The target is the substrate-binding protein of a spermidine/putrescine ABC transporter from Alphaproteobacteria. Proteins of this family capture positively charged polyamines for import. The site considered here combines a helical surface with a neighboring region of aromatic and charged residues.

Target sequence: MNYLKVARISVVVSLCASPAMARDFTIAAWGGNYQDAQREAYFNPFAKAQGLKFVETTYLGGLAELKAMGDTGNVTWDLVMSGGTDAQLACDEGLLEEIDWDALGGGKELLPAAVQPCAAGNVVIGNGFAYNTEAFAAEAPKDWSDFFNLEKFPGKRGLINNPYMNLESALMADGVPLDQIYEVLSTPEGVDRAFAKLDTIKSELQFWEAGSQPVEWLVANNVAMSSAYNGRIITAKKEGKPLEFVWKNHIYNIDVWAIPKGAPYKEQALEFLKIANTAEAQAKFSAAMPYGPTNVNAGKLMSPETVKDLPVGENIAEALPYSDSFWIENYDSLKERWSNWVVQ

The starting design is a 93-residue helical minibinder: SVEEAFEEIKELVSEANKAEPSDEHKKAVKEIGQLFLNLIKRIKDQMLKLYKDGDDDDPDVKARRAELFAILMEVKELMAAFMKKHGVDLSPI

Modelled complex:
């Protein structure tokens, strides 16, 4: 009966910080139909497999958002779809996590160019040229030399308003072997040679800014041929437009998945890459958005009709890989020369 | 300014969302799409300039970086909704 009150009341100041509610897993990609295809092929299966919610946002390239995240330490993205050039620049600046390729099986199922220190290559974009099949029913252009041959194939040509893709294709049209293109472009004489070749068709050139313009121009017969992204031409072809894409000696670039440095869900981002690297997921993406897989086995899951319209198999075997390192080093000077050349 | 350009785009989007389908409406939607892309580029160029030239310890520089990033996020949200409503694909490829 009766109290021994110990005279020490320990006031536990409960530093119950309300648990900060972690933000949802956040994926930044190109938007539009491209991102709709990624949602079905990658995001939804990943979210189901991990039992997680995710949020999407858009990203149109460049380093601005990644620099803002690195500067503040407030990393709001866990995955970002990027072009190869931007990913290499971001990696060099320490803005991206290194990819744990050992956890991904070394990436042996992927094109070698897809296995990068800070990025996993996911999508192959073909950069070739296209024509209206009704304009060329008897004999169609077959390569870049035909593109530059105004005598055999009269009419206007569309080109992207940038030096990249155009200097390479000009040299291919001038007989430079694929494995020498960037070596030649690394010399002043090689650059002069590329512009001299472009001069031979300059009177018939018109320059596109948006990837939709080549389709519009070809359908309207405003140009006889135009450089184009393969996916824009193949989409139009599937809609019944009389267009064909020329694969021979096209230039391909790779869009990549990257993980922003310090991403809170970087472990789940690695699990995403396990799904996104599969032949099955990439074949599903290519069915909805007609760009190529980086998984070398994805073509086996596609019909022959599909394969012939993608940068896969024979279509990529003798294509020129776009050199991110060449253009990182040379873009500013070559863009200045290009811009002056265009207005002459 | 960036802020003024965004207010103008919001007004144009509001008008386009109310408009009847027509060839004039399709042209206006394309023009608004280009204004979005131009504004996004302009915001990003200003952000990159502040990171290149700005004093990292200056509170006015820090505040402007945060303002530009917040505006960029709002512009991208409005652009995504605009693309969906009007069936426009402004993605780079």
């Amino acid at each position: 009966m009766n109290y021994l009150k110990v005279a020490r009341i320990s006031v536990v100041v409960s530093l119950c910080a309300s648990p900060a509610m972690a933000r949802d897993f956040t994926i930044a990609a190109w938007g539009g139909n491209y991102q709709d295809a990624q949602r079905e092929a990658y995001f939804n299966p990943f979210a189901k497999a991990q039992g997680l919610k995710f949020v999407e946002t858009t990203y149109l390239g460049g380093l601005a958002e990644l620099k803002a995240m690195g500067d503040t330490g407030n990393v709001t993205w866990d995955l970002v779809m990027s072009g190869g050039t931007d990913a290499q620049l971001a990696c060099d600046e320490g803005l991206l996590e290194e990819i744990d390729w050992d956890a991904l099986g070394g990436g042996k199922e992927l094109l070698p160019a897809a296995v990068q220190p800070c990025a996993a290559g996911n999508v192959v974009i073909g950069n070739g040229f296209a024509y209206n099949t009704e304009a060329f029913a008897a004999e169609a252009p077959k390569d870049w030399s035909d593109f530059f041959n105004l005598e055999k194939f009269p009419g206007k040509r569309g080109l992207i308003n940038n030096p990249y893709m155009n200097l390479e294709s000009a040299l291919m049209a001038d007989g430079v072997p694929l494995d020498q293109i960037y070596e030649v472009l690394s010399t002043p004489e090689g650059v002069d040679r590329a512009f001299a070749k472009l001069d031979t068709i300059k009177s018939e050139l018109q320059f596109w800014e948006a990837g939709s313009q080549p389709v519009e121009w070809l359908v309207a017969n405003n140009v006889a041929m135009s450089s184009a992204y393969n996916g824009r031409i193949i989409t139009a072809k599937k809609e019944g437009k009389p267009l064909e894409f020329v694969w021979k000696n096209h230039i391909y670039n790779i869009d990549v998945w990257a993980i922003p440095k310090g991403a809170p869900y970087k472990e789940q981002a690695l699990e995403f890459l396990k799904i996104a690297n599969t032949a099955e997921a990439q074949a599903k993406f290519s069915a909805a958005m007609p760009y190529g897989p980086t998984n070398v086995n994805a073509g086996k899951l596609m019909s022959p009709e599909t394969v012939k319209d993608l940068p896969v198999g024979e279509n990529i075997a003798e294509a020129l890989p776009y050199s991110d390192s060449f253009w990182i080093e040379n873009y500013d000077s070559l863009k200045e020369r290009w811009s002056n050349w265009v207005v002459q | 300014s960036v802020e003024e350009a965004f207010e103008e785009i919001k007004e144009l989007v509001s008008e386009a969302n109310k408009a009847e389908p027509s060839d004039e409406h399709k042209k206006a939607v394309k023009e608004i799409g280009q204004l979005f892309l131009n504004l996004i580029k302009r915001i990003k160029d200003q952000m990159l300039k502040l990171y290149k030239d700005g004093d990292d310890d200056d509170p006015d520089v820090k505040a402007r970086r945060a303002e530009l990033f917040a505006i960029l996020m709002e512009v991208k949200e409005l652009m995504a909704a605009f693309m969906k409503k009007h069936g426009v694909d402004l993605s780079p490829i």

Binder helices 2 and 3 lie against the target helix running from A64 to D71, while the binder's C-terminal tail reaches target W30, Y34, Y229 and R232. All structures and binding outcomes here are computed predictions, not measurements. Each round modifies the running best, and substitutions always refer to binder residues.

## Round 1: S14->A + Q34->M

Neither S14 in helix 1 nor Q34 in helix 2 touches the target consistently. The pair is favored by the calculation and becomes the running best. A14 still makes no steady contact, but M34 rests against target E209 and Q213. This added packing may explain the gain, although neither substitution is tested alone.

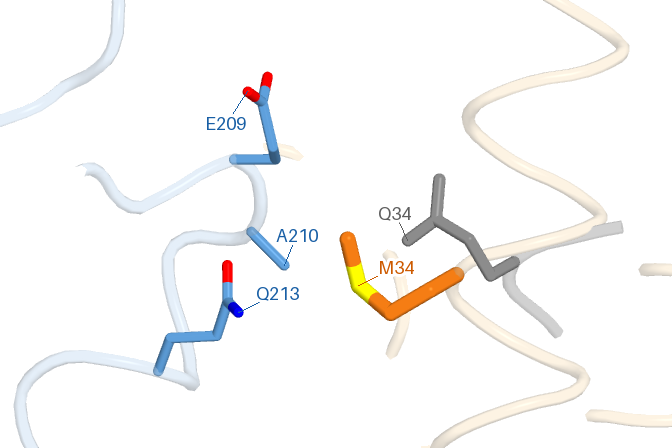
Q34->M near target E209, A210 and Q213, with the old side chain gray, the new one orange and target residues blue. Only one of the repeated predictions is pictured each time, with dashes for its possible hydrogen bonds; some don't hold up in repeat predictions, and the text doesn't count them.

## Round 2: K30->L + S91->K

K30 in helix 2 touches target E216. S91, in the tail, sits against target W30 and G31 and hydrogen-bonds to R232 through both backbone and side chain. The result is a large predicted loss, and the pair is dropped. The binder cannot be placed reliably, perhaps because lysine brings bulk and positive charge close to target R232.

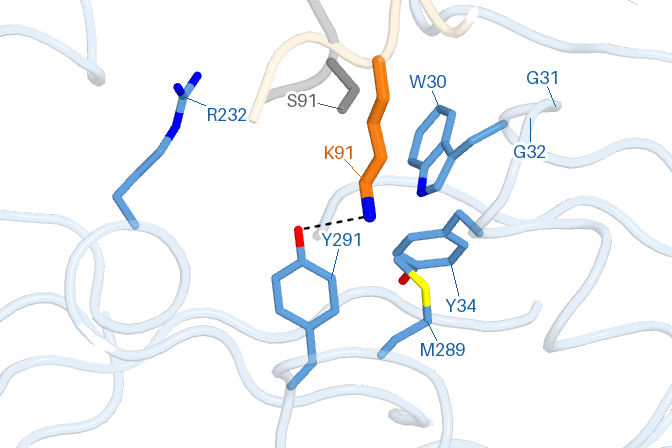
S91->K beside target W30, G31 and R232.

## Round 3: K30->A + K44->D + Y51->W

Along helix 2, K30 meets target E216, K44 meets target G61 and A64, and Y51 covers target K67 and A68 while hydrogen-bonding to D71. The calculation disfavors the combination, so the running best stands.

A30 loses contact, D44 hydrogen-bonds to the target backbone at L63 and A64, and W51 keeps the bond to target D71. Binder I40 and L48 lose their packing, which may outweigh new contacts from helix 3.

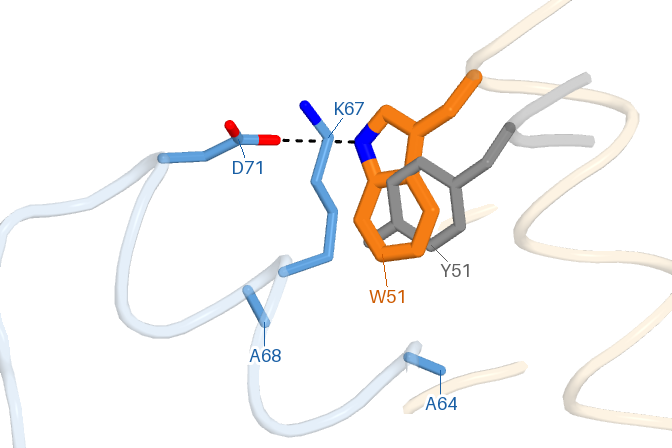
Y51->W with target A64, K67, A68 and D71.

## Round 4: K30->H + M34->N + S91->R

The original side chains touch target E216 (from K30), E209 and Q213 (from M34), and W30, G31 and R232 (from S91). This set is predicted to be very damaging and is discarded. R91 still reaches the target, but H30 and N34 disengage, and binder Y51 and D89 lose hydrogen bonds. The cost may be spread across several positions.

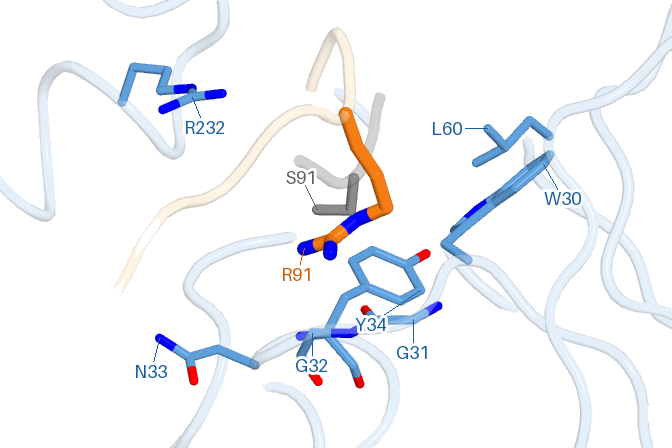
S91->R among target W30, G31, Y34 and R232.

## Round 5: S91->E

Here the serine next to target W30, G31 and R232 changes alone. A large predicted loss follows, and serine stays. The model finds no dependable binding arrangement. Glutamate could in principle pair with target R232, so its failure suggests that size matters more here than complementary charge.

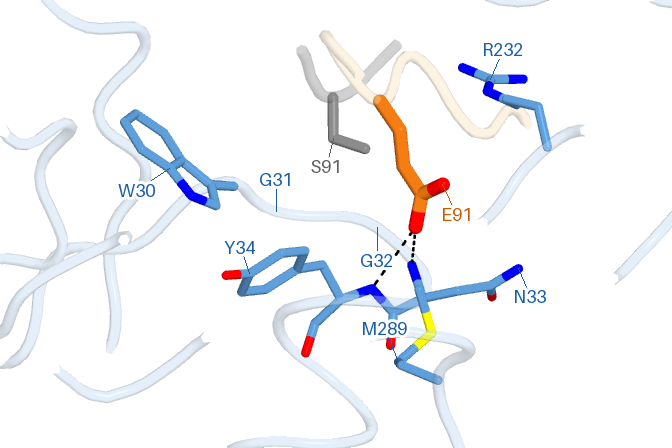
S91->E near target W30, G31 and R232.

## Round 6: K76->R

K76 in helix 3 forms a salt bridge with target E65 and a hydrogen bond to the T58 backbone. Arginine is strongly disfavored by the calculation and is not kept. It preserves both interactions and shifts its packing from target T58 to Y59, so the contacts do not explain the loss.

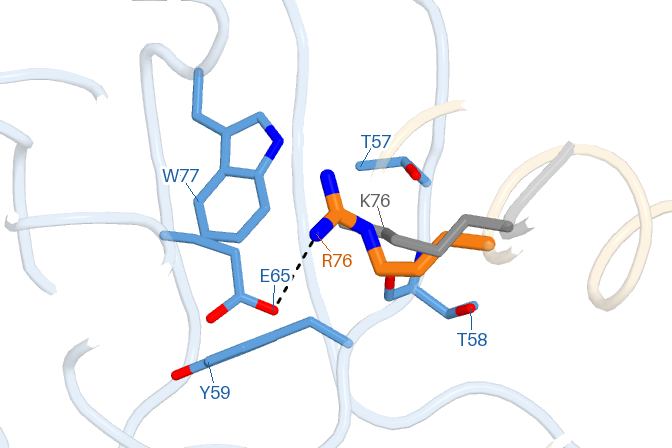
K76->R with target T58, Y59 and E65.

## Round 7: L72->E

L72 in helix 3 leans on target E65. The substitution is predicted to be severely damaging, leaving leucine in place. No reliable complex emerges. A likely reason is that a nonpolar contact gives way to repulsion between carboxylates.

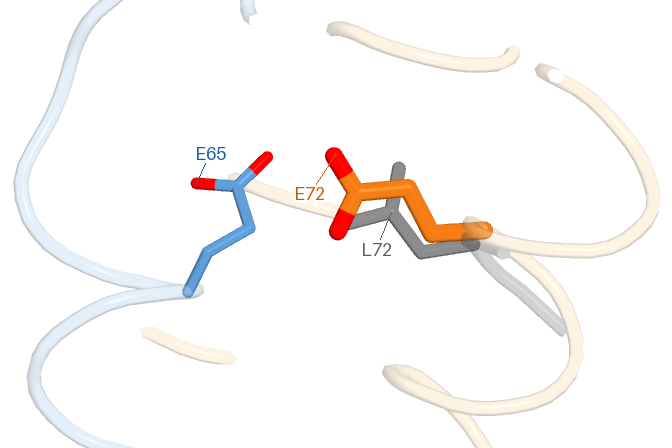
L72->E opposite target E65.

## Round 8: K30->Y + Y51->F + I93->D

K30 touches target E216, and Y51 hydrogen-bonds to target D71. The terminal I93 nestles among target W30, Y34, I125 and Y229. Together the substitutions give a large predicted loss and are rejected.

The binder shifts, Y30 makes no steady contact, and F51 lacks the hydroxyl for the hydrogen bond. D93 forms a salt bridge with target R232 but leaves the aromatic pocket, plausibly a poor exchange.

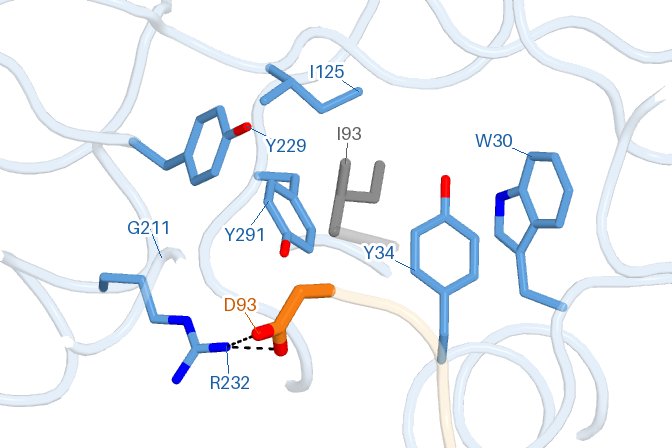
I93->D among target W30, Y34, Y229 and R232.

## Round 9: L48->Q + M79->Y

L48 in helix 2 lies against target L63, A64 and K67, while M79 in helix 3 grazes target T58 and L60. The calculation strongly disfavors the pair, and neither is retained. The binder's placement becomes uncertain. Glutamine may spoil nonpolar packing, tyrosine may crowd the interface, or both.

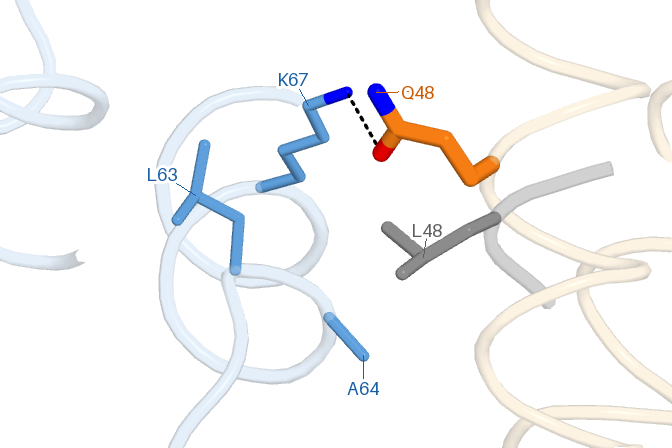
L48->Q beside target L63, A64 and K67.

## Round 10: M83->R

M83 in helix 3 only brushes target G31 and G32. Arginine brings a predicted loss, so methionine remains. The longer side chain also reaches target N33 and D36, but only lightly. Its charge may be partly shielded from water without a firm salt bridge in return.

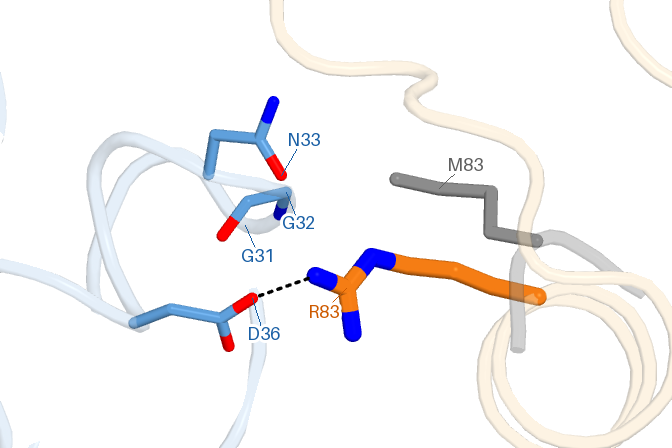
M83->R near target G31, G32, N33 and D36.

## Round 11: K30->L

The lysine contacting target E216 now changes by itself. Leucine is predicted to be tolerated, with essentially no change, and the running best keeps K30. L30 makes no lasting contact, so this interaction appears dispensable. That points to S91->K as the likely source of the loss in round 2.

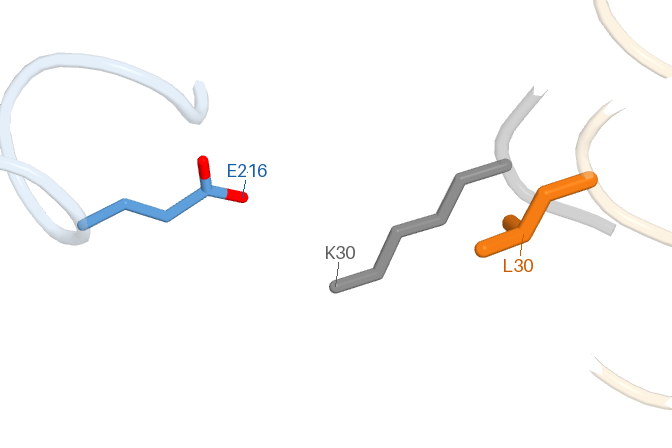
K30->L near target E216.

## Round 12: S91->H

Histidine replaces the serine that touches target W30 and G31 and hydrogen-bonds to R232. The predicted loss is large, and the substitution is set aside. H91 retains only the contact with target W30. Every larger residue tried here accompanies a loss, suggesting a tight space suited to a small hydrogen-bonding side chain.

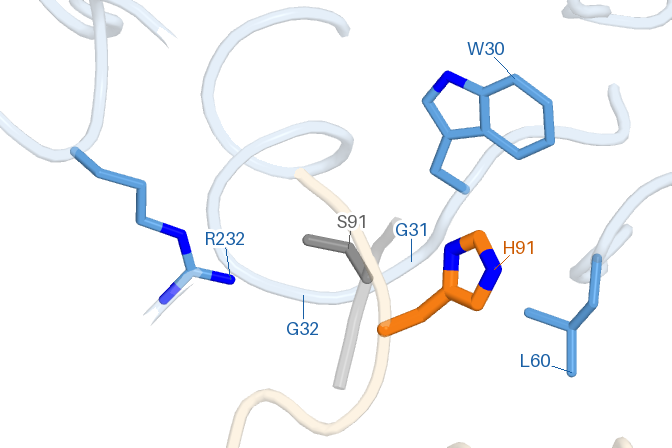
S91->H with target W30, G31 and R232.

## Round 13: I93->R

I93 occupies the pocket of target W30, Y34, I125 and Y229, with its backbone hydrogen-bonded to target R232 and Y291. Arginine is predicted to be highly advantageous and enters the running best.

R93 keeps those contacts, adding packing against target Y291, a hydrogen bond to Y229 and a salt bridge with D255. Aromatic walls and an acidic partner suit a long cationic side chain, which probably explains the gain.

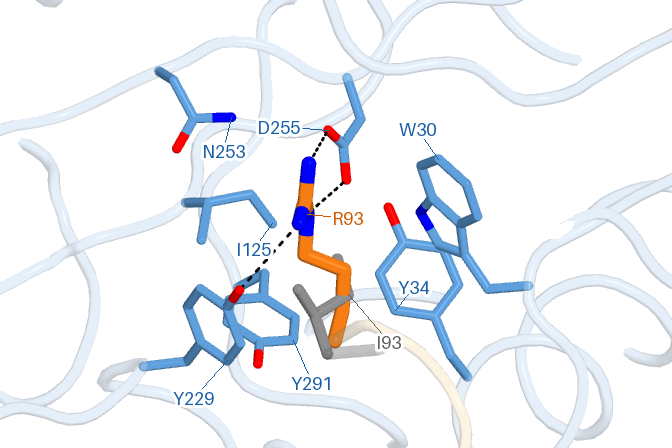
I93->R among target W30, Y34, Y229, D255 and Y291.

## Round 14: K44->Q + K62->Q + M83->G

K44 hydrogen-bonds to the target backbone at L60 and G61 and touches A64. K62 in helix 3 has no steady partner, and M83 skims target G32. The calculation is essentially indifferent, and the set is not adopted. Q44 preserves the interactions with target G61 and A64, while Q62 and G83 make no steady contact. Positive charge at position 44 therefore seems optional.

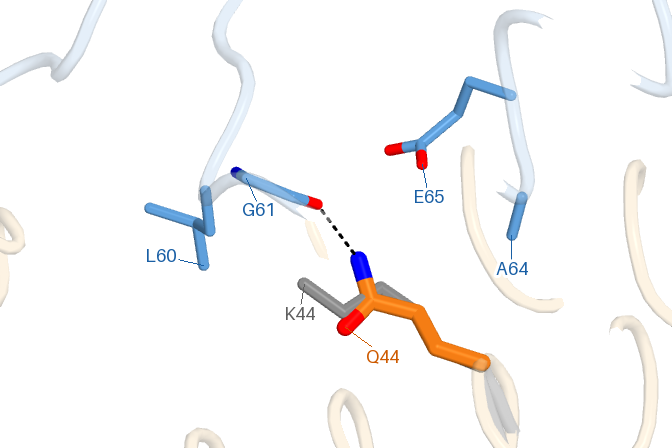
K44->Q beside target L60, G61 and A64.

## Round 15: K44->N + P92->L

K44 again starts bonded to the target backbone at L60 and G61. P92, in the tail, rests on target W30 and L60, and its backbone hydrogen-bonds to target Y229. The pair is strongly disfavored by the calculation and is dropped.

N44 touches only target G62, and L92 just grazes target Y229. Asparagine may be too short, or the tail may need proline's rigidity; this round cannot separate the two.

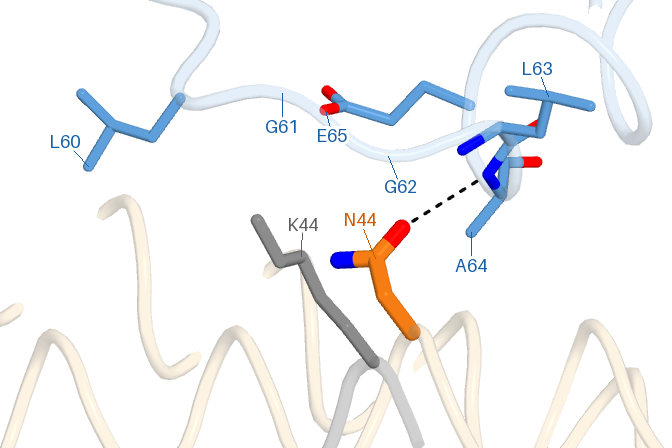
K44->N near target L60, G61, G62 and A64.

## Round 16: I9->L + K76->N + A80->G

I9 in helix 1 and A80 in helix 3 lack steady target contacts, whereas K76 engages target T58 and E65. The combination yields a predicted gain and becomes the running best.

N76 lies against target Y59 and hydrogen-bonds to E65, G80 lightly touches target T58, and L9 stays out of contact. Binder M73 and M83 gain packing on target W77 and G31, respectively, while some contacts elsewhere lapse. Smaller side chains may let helix 3 settle closer, which would also fit the loss with the bulkier R76, but no substitution is isolated.

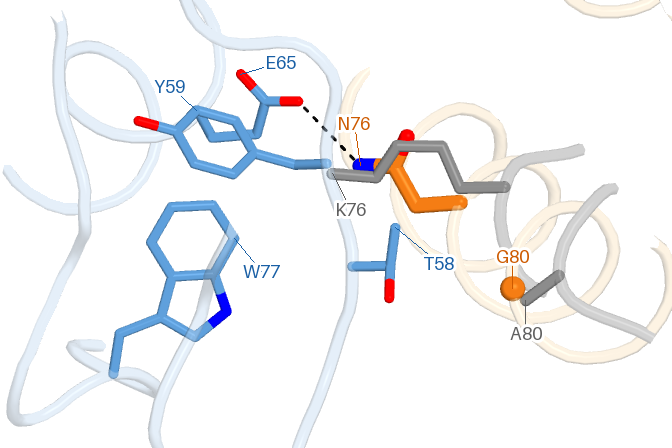
K76->N + A80->G with target T58, Y59, E65 and W77.

## The final design

The overall best carries I9->L + S14->A + Q34->M + K76->N + A80->G + I93->R and shows a large predicted gain over the start.

Final sequence: SVEEAFEELKELVAEANKAEPSDEHKKAVKEIGMLFLNLIKRIKDQMLKLYKDGDDDDPDVKARRAELFAILMEVNELMGAFMKKHGVDLSPR

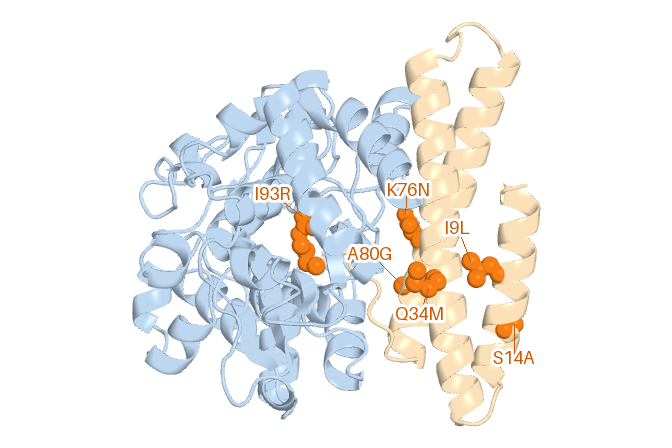
The final complex, with the target pale blue, the binder pale orange and side chains that differ from the start as orange spheres.

## What the predictions favor

The clearest preferences lie in the binder's tail. The predictions favor arginine at 93, reaching through the aromatic pocket to target D255, and serine at 91, bonded to target R232. Proline at 92 may hold the tail in shape.

On the helices, the favored design keeps nonpolar L48 and L72 against the target helix, Y51 bonded to target D71, and a long hydrogen-bond donor at 44. Methionine at 34 and the compact N76 and G80 appear in favored combinations. Among these helical positions, only 72 and 76 are ever tested alone. Position 30 appears permissive.

The predictions argue against large side chains at 91, glutamate at 72, and arginine at 76 or 83. Aspartate at 93 and glutamine at 48 are also suspect, though seen only in combinations. A nearby opposite charge is not enough: the side chain apparently must also fit the space the target offers.